# Minibinder variants against a sucrose phosphatase-like domain-containing protein

The target is a sucrose phosphatase-like domain-containing protein, or possibly one domain of it.

Target sequence: MEENKVSKSIAAGKVLAHLNISREEAMAFGDGENDIDLLEYVGLGIAMGNGGERIKQSADYVTLRASEDGITHALKKFEIIE

Starting binder sequence: QKITKLRIFGMDLDDEDKNSYLFVIDLERGGKRILILLVADKNDKKAIKDFKKAAEARVKQAKKSGLNVKPVNIKLGDLSLTIDV

All structures and binding outcomes here come from prediction, and none has been measured.

## Step 1. Asp50 to Tyr

Binder Asp50, in helix 1, only grazes target Ala66 and Ile71. When Tyr is introduced here, predicted binding is essentially unchanged from the reference, meaning the best design so far (at this point, the start). The ring rests against target Ala66 and Ser67 without apparent benefit, and Asp50 stays.

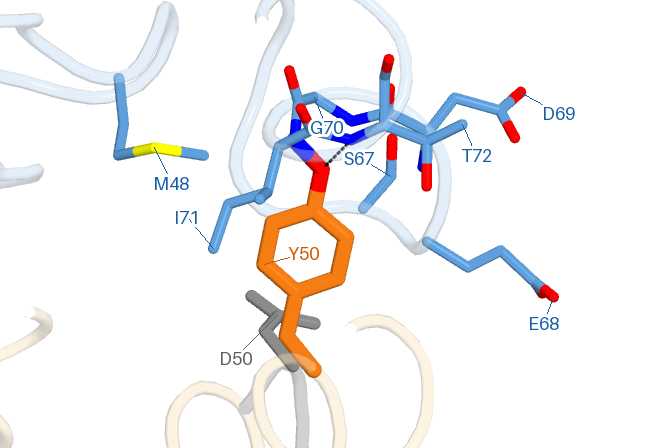
Asp50 to Tyr, with the old side chain in gray, the new one in orange, and target residues including Ser67, Asp69 and Ile71 in blue. In every panel, a dashed line is a polar contact in that particular model; only those that persist from model to model count as bonds in the text.

## Step 2. Ile36 to Phe

Binder Ile36, in strand 3, sits against target Met27, Phe29 and Leu75. With Phe in its place, predicted affinity goes down, and Ile36 stays. The complex cannot be modelled reliably, so the new contacts are unknown. A rigid ring may be too bulky for this hydrophobic patch.

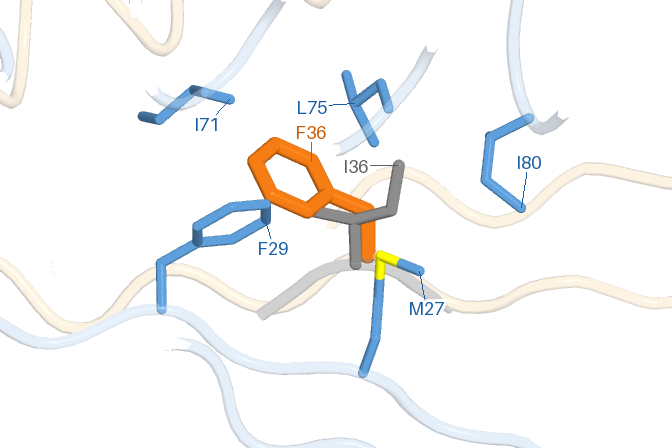
Ile36 to Phe, shown with target Met27, Phe29, Ile71, Leu75 and Ile80.

## Step 3. Leu38 to Glu

Binder Leu38, on the same face of strand 3, contacts target Ile71. The prediction marks the Glu variant as probably a worse binder, and it is dropped. No dependable binding arrangement emerges, plausibly because burying a carboxylate against a nonpolar surface is costly.

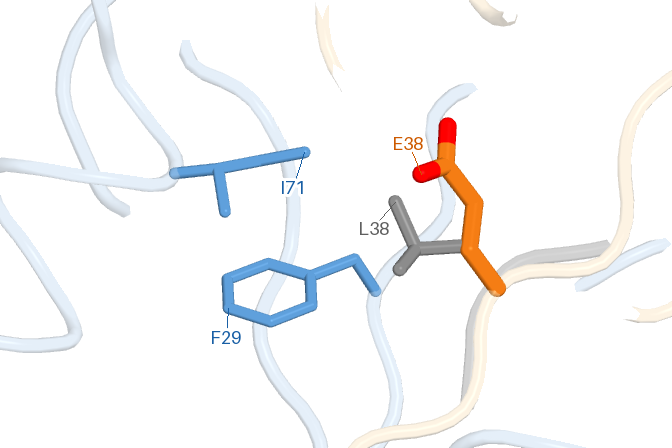
Leu38 to Glu, shown with target Phe29 and Ile71.

## Step 4. Asp26 to Tyr and Arg29 to Glu

In binder strand 2, Asp26 lightly brushes target Leu19 and Ile21, while Arg29 lies against target Ile80 and hydrogen-bonds to the Glu79 backbone. For the binder carrying both substitutions, modelled association is disfavored relative to the reference, and neither is kept. Its placement on the target is uncertain, and this step cannot separate the two effects.

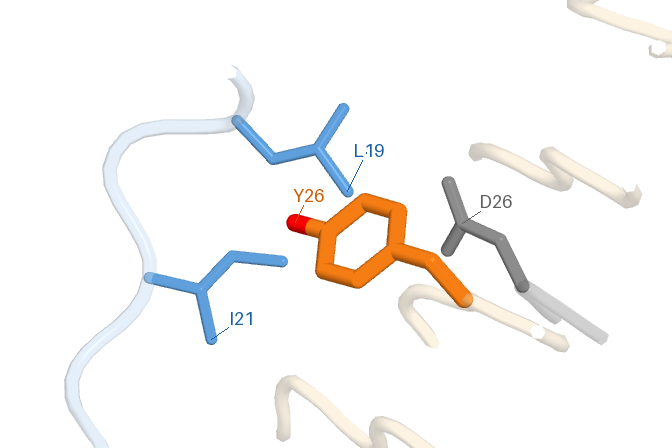
Asp26 to Tyr, shown with target Leu19 and Ile21.

## Step 5. Lys46 to Asp

Binder Lys46, in helix 1, makes marginal contact with target Asp31, Asn50 and Ala66. Computed affinity with Asp is an improvement, and this variant becomes the reference.

Asp46 settles against target Ala66 and Ser67. Binder Asp50 now meets target Asp69 and hydrogen-bonds to the Gly70 backbone, and binder Asp17 reaches target Lys8. The shorter side chain may let the helix seat better against the target loop around Ser67.

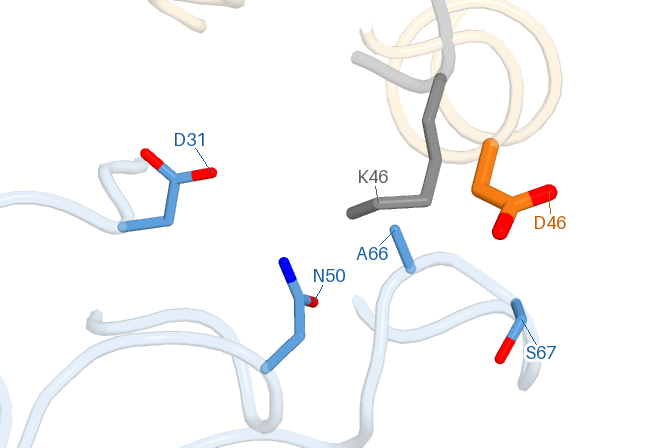
Lys46 to Asp, shown with target Asp31, Asn50, Ala66 and Ser67.

## Step 6. Arg58 to Ile

In the reference, binder Arg58 of helix 1 leans on target Ile81. With Ile here, the binder is expected to bind far more tightly, and the substitution is carried forward.

Ile58 contacts both target Leu75 and Ile81. Binder Gln61 gains a hydrogen bond to the target Glu82 backbone and binder Arg29 gains contact with target Ile80, although binder Asp46 leaves target Ser67. A compact hydrocarbon side chain probably suits this nonpolar patch much better than a long, charged one.

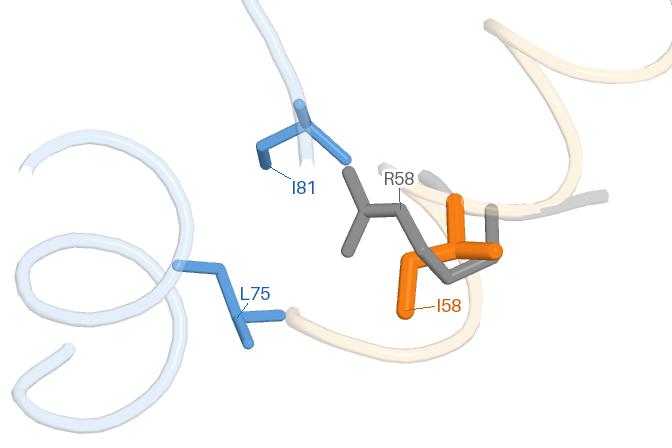
Arg58 to Ile, shown with target Leu75 and Ile81.

## Step 7. Lys18 to Asp

Binder Lys18 lies in a loop and has no persistent target contact. When Asp replaces it, predicted binding is essentially unchanged, and the reference stands. Asp18 forms a salt bridge with target Lys8 and a hydrogen bond with Asn34, and binder Met11 reaches target Val15. However, binder Glu16 loses its salt bridge to target Lys14, which may cancel the gains.

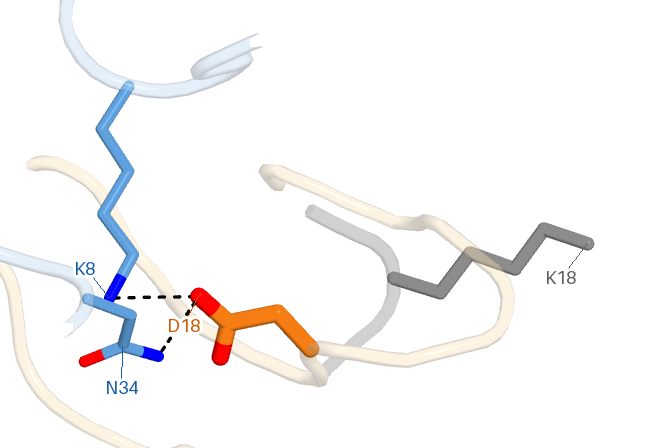
Lys18 to Asp, with the old binder overlaid on the new pose, beside target Lys8 and Asn34.

## Step 8. Ile36 to Val

In the current reference, binder Ile36 touches target Met27 and Phe29. Under the change to Val, computed affinity holds steady, and Ile36 is retained. Val keeps these contacts and adds target Leu75, while binder Leu27 meets target Ile80. Together with step 2, this suggests that the site suits compact, branched side chains better than an aromatic ring.

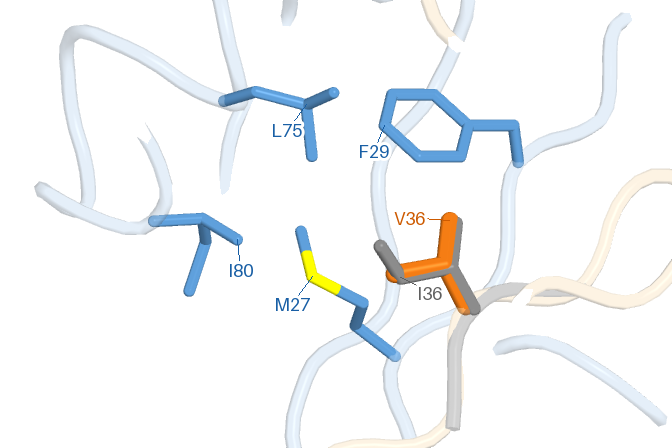
Ile36 to Val, shown with target Met27, Phe29, Leu75 and Ile80.

## Step 9. Arg29 to His

Binder Arg29 hydrogen-bonds to the backbone of target Glu79 and rests on Ile80. By prediction, His is probably a neutral change, and it is not adopted. His29 preserves those interactions and also bonds to the target Ile80 backbone, while binder Ile34 picks up target Met27. The two side chains seem to do much the same job.

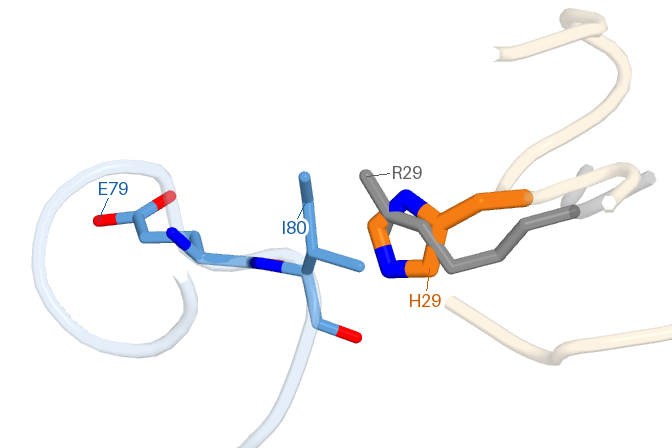
Arg29 to His, shown with target Glu79 and Ile80.

## Step 10. Leu35 to Ala and Leu38 to Val

In binder strand 3, Leu35 contacts target Leu16, Leu19, Ile21 and Ala26, and its backbone pairs with target Glu25 and Met27. Binder Leu38 touches target Phe29. For the double variant, predicted association is favored over the reference, and both substitutions are carried forward.

Ala35 gives up target Leu16 and Leu19 but keeps its other contacts, and Val38 touches target Phe29 and Ile71. From binder strand 1, Phe9 and Met11 now reach target Val15, with Phe9 also meeting target Leu19. Smaller side chains may let the binder's sheet settle closer, though neither substitution can be credited alone.

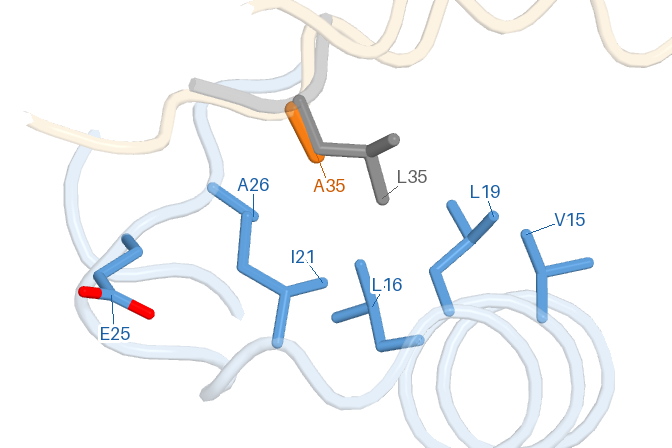
Leu35 to Ala, shown with target Val15, Leu16, Leu19, Ile21, Glu25 and Ala26.

## Step 11. Ala35 to Thr and Val39 to Tyr

Binder Ala35 touches target Ile21 and Ala26 within the paired strand. Further along, binder Val39 contacts target Lys8 and Asp35 and pairs with the Phe29 backbone. Predicted affinity declines with these substitutions, and both are discarded.

Thr35 adds target Leu16. Tyr39 lies against target Lys8 and Leu38 and hydrogen-bonds to the Lys8 backbone, but no longer pairs with target Phe29. Binder Phe9 also loses target Val15. Added bulk at either position may disturb the seating of the sheet.

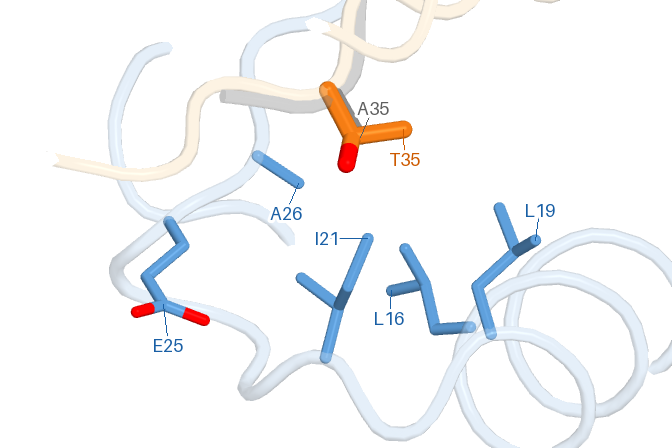
Ala35 to Thr, shown with target Leu16, Leu19, Ile21, Glu25 and Ala26.

## Step 12. Arg29 to Glu

Binder Arg29 now rests on target Ile80 and hydrogen-bonds to its backbone. With Glu, the binder is expected to bind just as tightly, and Arg29 stays. Glu29 still touches Ile80, and binder Gln61 takes up hydrogen bonding to that backbone, perhaps compensating. This points to Tyr26 as the likelier problem in step 4, although the reference has since changed.

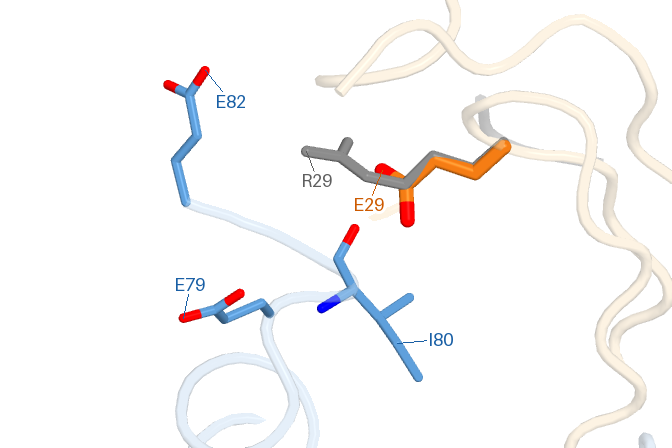
Arg29 to Glu, shown with target Glu79, Ile80 and Glu82.

## Step 13. Leu13 to Tyr and Arg29 to Met

Binder Leu13, in a loop, skims target Lys8 and Ala11, while binder Arg29 contacts and hydrogen-bonds to target Ile80. When both substitutions are introduced, modelled binding is about the same, and neither is kept.

Tyr13 sits against target Lys8 and Ala11 and bonds to the Lys8 backbone. Met29 touches target Ile80 without the hydrogen bond, and binder Ile36 loses target Leu75. Gains and losses may balance.

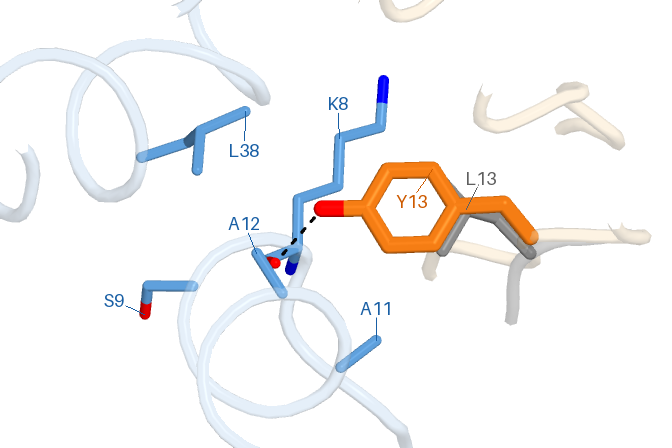
Leu13 to Tyr, shown with target Lys8, Ser9, Ala11, Ala12 and Leu38.

## Step 14. Arg33 to Leu and Leu37 to Tyr

In binder strand 3, Arg33 touches target Ile21 and hydrogen-bonds to the Leu19 backbone. Binder Leu37 contacts target Ala28 and pairs with the backbones of Met27 and Phe29. Under these substitutions, predicted affinity goes down, and the reference stands.

Leu33 keeps target Ile21 but loses the hydrogen bond. Tyr37 retains its pairing, adds target Ala12, Val15, Leu16 and Val42, and bonds to the Ala12 backbone. Meanwhile, binder Phe9 and Met11 lose their hold on the target helix bearing Val15 and Leu19. The ring may crowd out strand 1, but the loss of Arg33 could also be responsible.

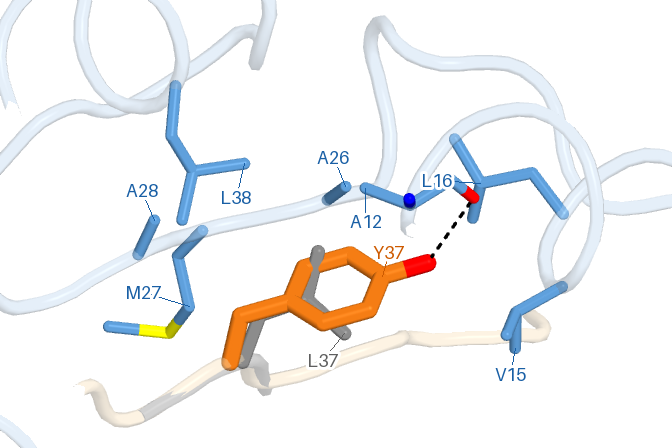
Leu37 to Tyr, shown with target residues including Ala12, Val15, Leu16 and Ala28.

## Step 15. Val39 to Thr

Binder Val39 contacts target Lys8 and Asp35 and pairs with the Phe29 backbone. The prediction rates Thr as probably neutral, so Val39 remains. Thr39 keeps target Lys8 and hydrogen-bonds to Asp35, but the Phe29 pairing drops out, and binder Asp46 loses target Ser67. Thr is close to Val in size, which may explain why it is tolerated.

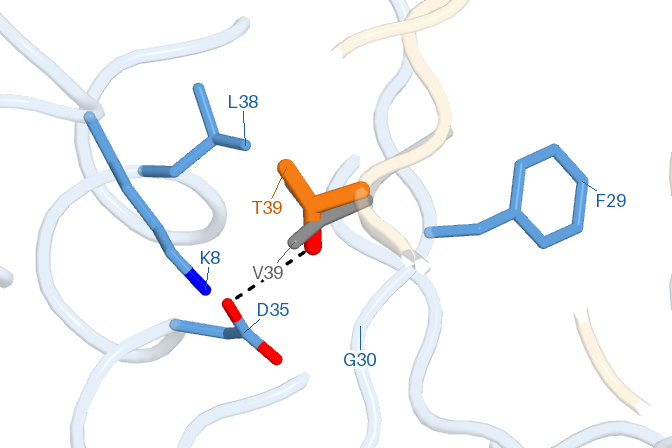
Val39 to Thr, shown with target Lys8, Phe29, Gly30, Asp35 and Leu38.

## Step 16. Arg29 to Lys

Binder Arg29 lies against target Ile80 and bonds to its backbone. For the Lys variant, computed association is on par with the reference, which is retained. Lys29 keeps these interactions and also bonds to the target Glu79 backbone. Since His and Glu are tolerated too, charge here appears to matter little.

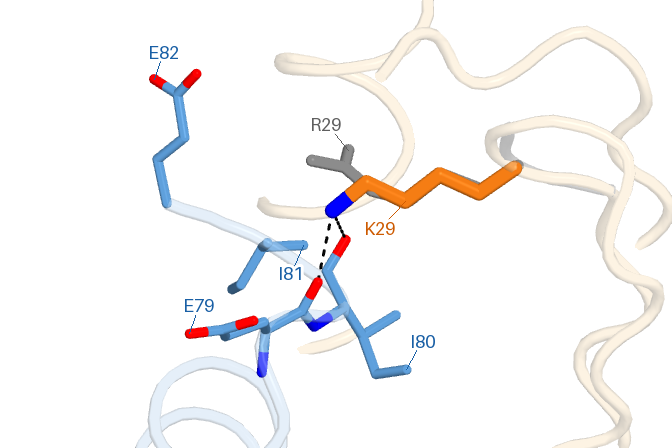
Arg29 to Lys, shown with target Glu79, Ile80, Ile81 and Glu82.

## Step 17. Asp17 to His

Binder Asp17, in a loop, scarcely reaches target Asn34. Predicted affinity with His shows no real departure from the reference, and Asp17 stays. His17 finds no lasting target contact, so the position probably contributes little.

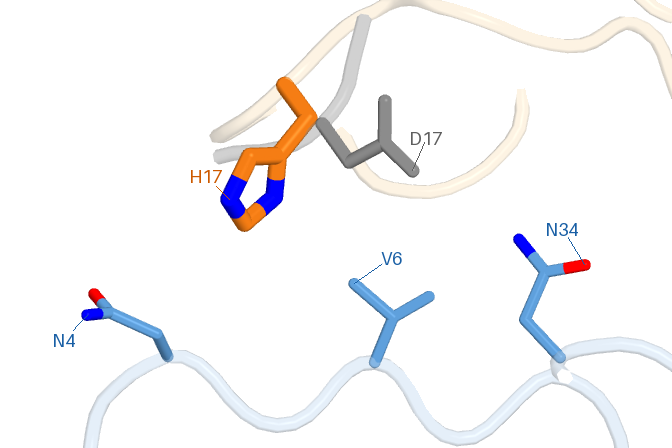
Asp17 to His, shown with target Asn4, Val6 and Asn34.

## Step 18. Ser20 to Ala and Lys64 to Arg

Binder Ser20, in strand 2, grazes target Lys8, and binder Lys64, in helix 1, has no consistent partner on the target. With both substitutions, the binder is expected to bind just as tightly, and neither is adopted. Neither new side chain engages the target steadily, which likely explains the result.

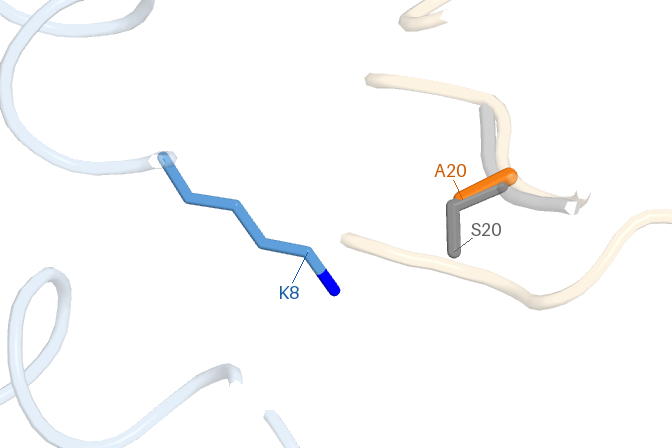
Ser20 to Ala, shown with target Lys8.

## The best design and what the predictions favor

The best design is the variant from step 10, carrying Leu35 to Ala, Leu38 to Val, Lys46 to Asp and Arg58 to Ile. It is predicted to bind far better than the start, and its interface is modelled with confidence.

Final binder sequence: QKITKLRIFGMDLDDEDKNSYLFVIDLERGGKRIAILVVADKNDKDAIKDFKKAAEAIVKQAKKSGLNVKPVNIKLGDLSLTIDV

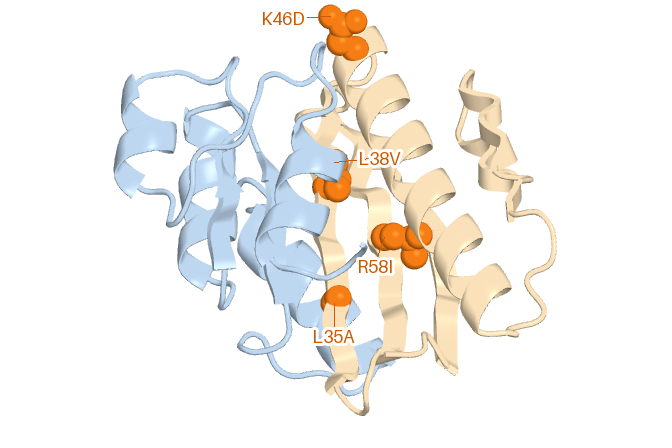
The whole final complex, with the target in pale blue, the binder in pale orange and the side chains that differ from the start as orange spheres.

The predictions favor a binder whose strand 3 pairs with the backbone of target Glu25, Met27 and Phe29 through positions 35, 37 and 39. Modest, mostly nonpolar side chains suit this strand: Ile or Val at 36, Leu at 37, Val or Thr at 39, and Ala35 together with Val38. That combination appears to leave room for binder Phe9 and Met11 on the target helix around Val15.

In binder helix 1, they favor Ile58 against target Leu75, the source of the largest predicted gain, and Asp46 beside target Ser67. Binder Asp50 and Gln61 supply hydrogen bonds to the target backbone, and binder Lys53 forms a salt bridge with target Asp69. Binder position 29 accepts varied side chains, and extra contacts from loop positions 13 and 18 bring no predicted benefit in the variants tried.

The predictions disfavor an aromatic ring at binder position 36 and a negative charge at 38. Tyr at 26, 37 or 39 also warrants caution, although each appears only alongside another substitution. Overall, they favor compact side chains that let the sheet and helix seat together over large ones that add local contacts at the expense of others.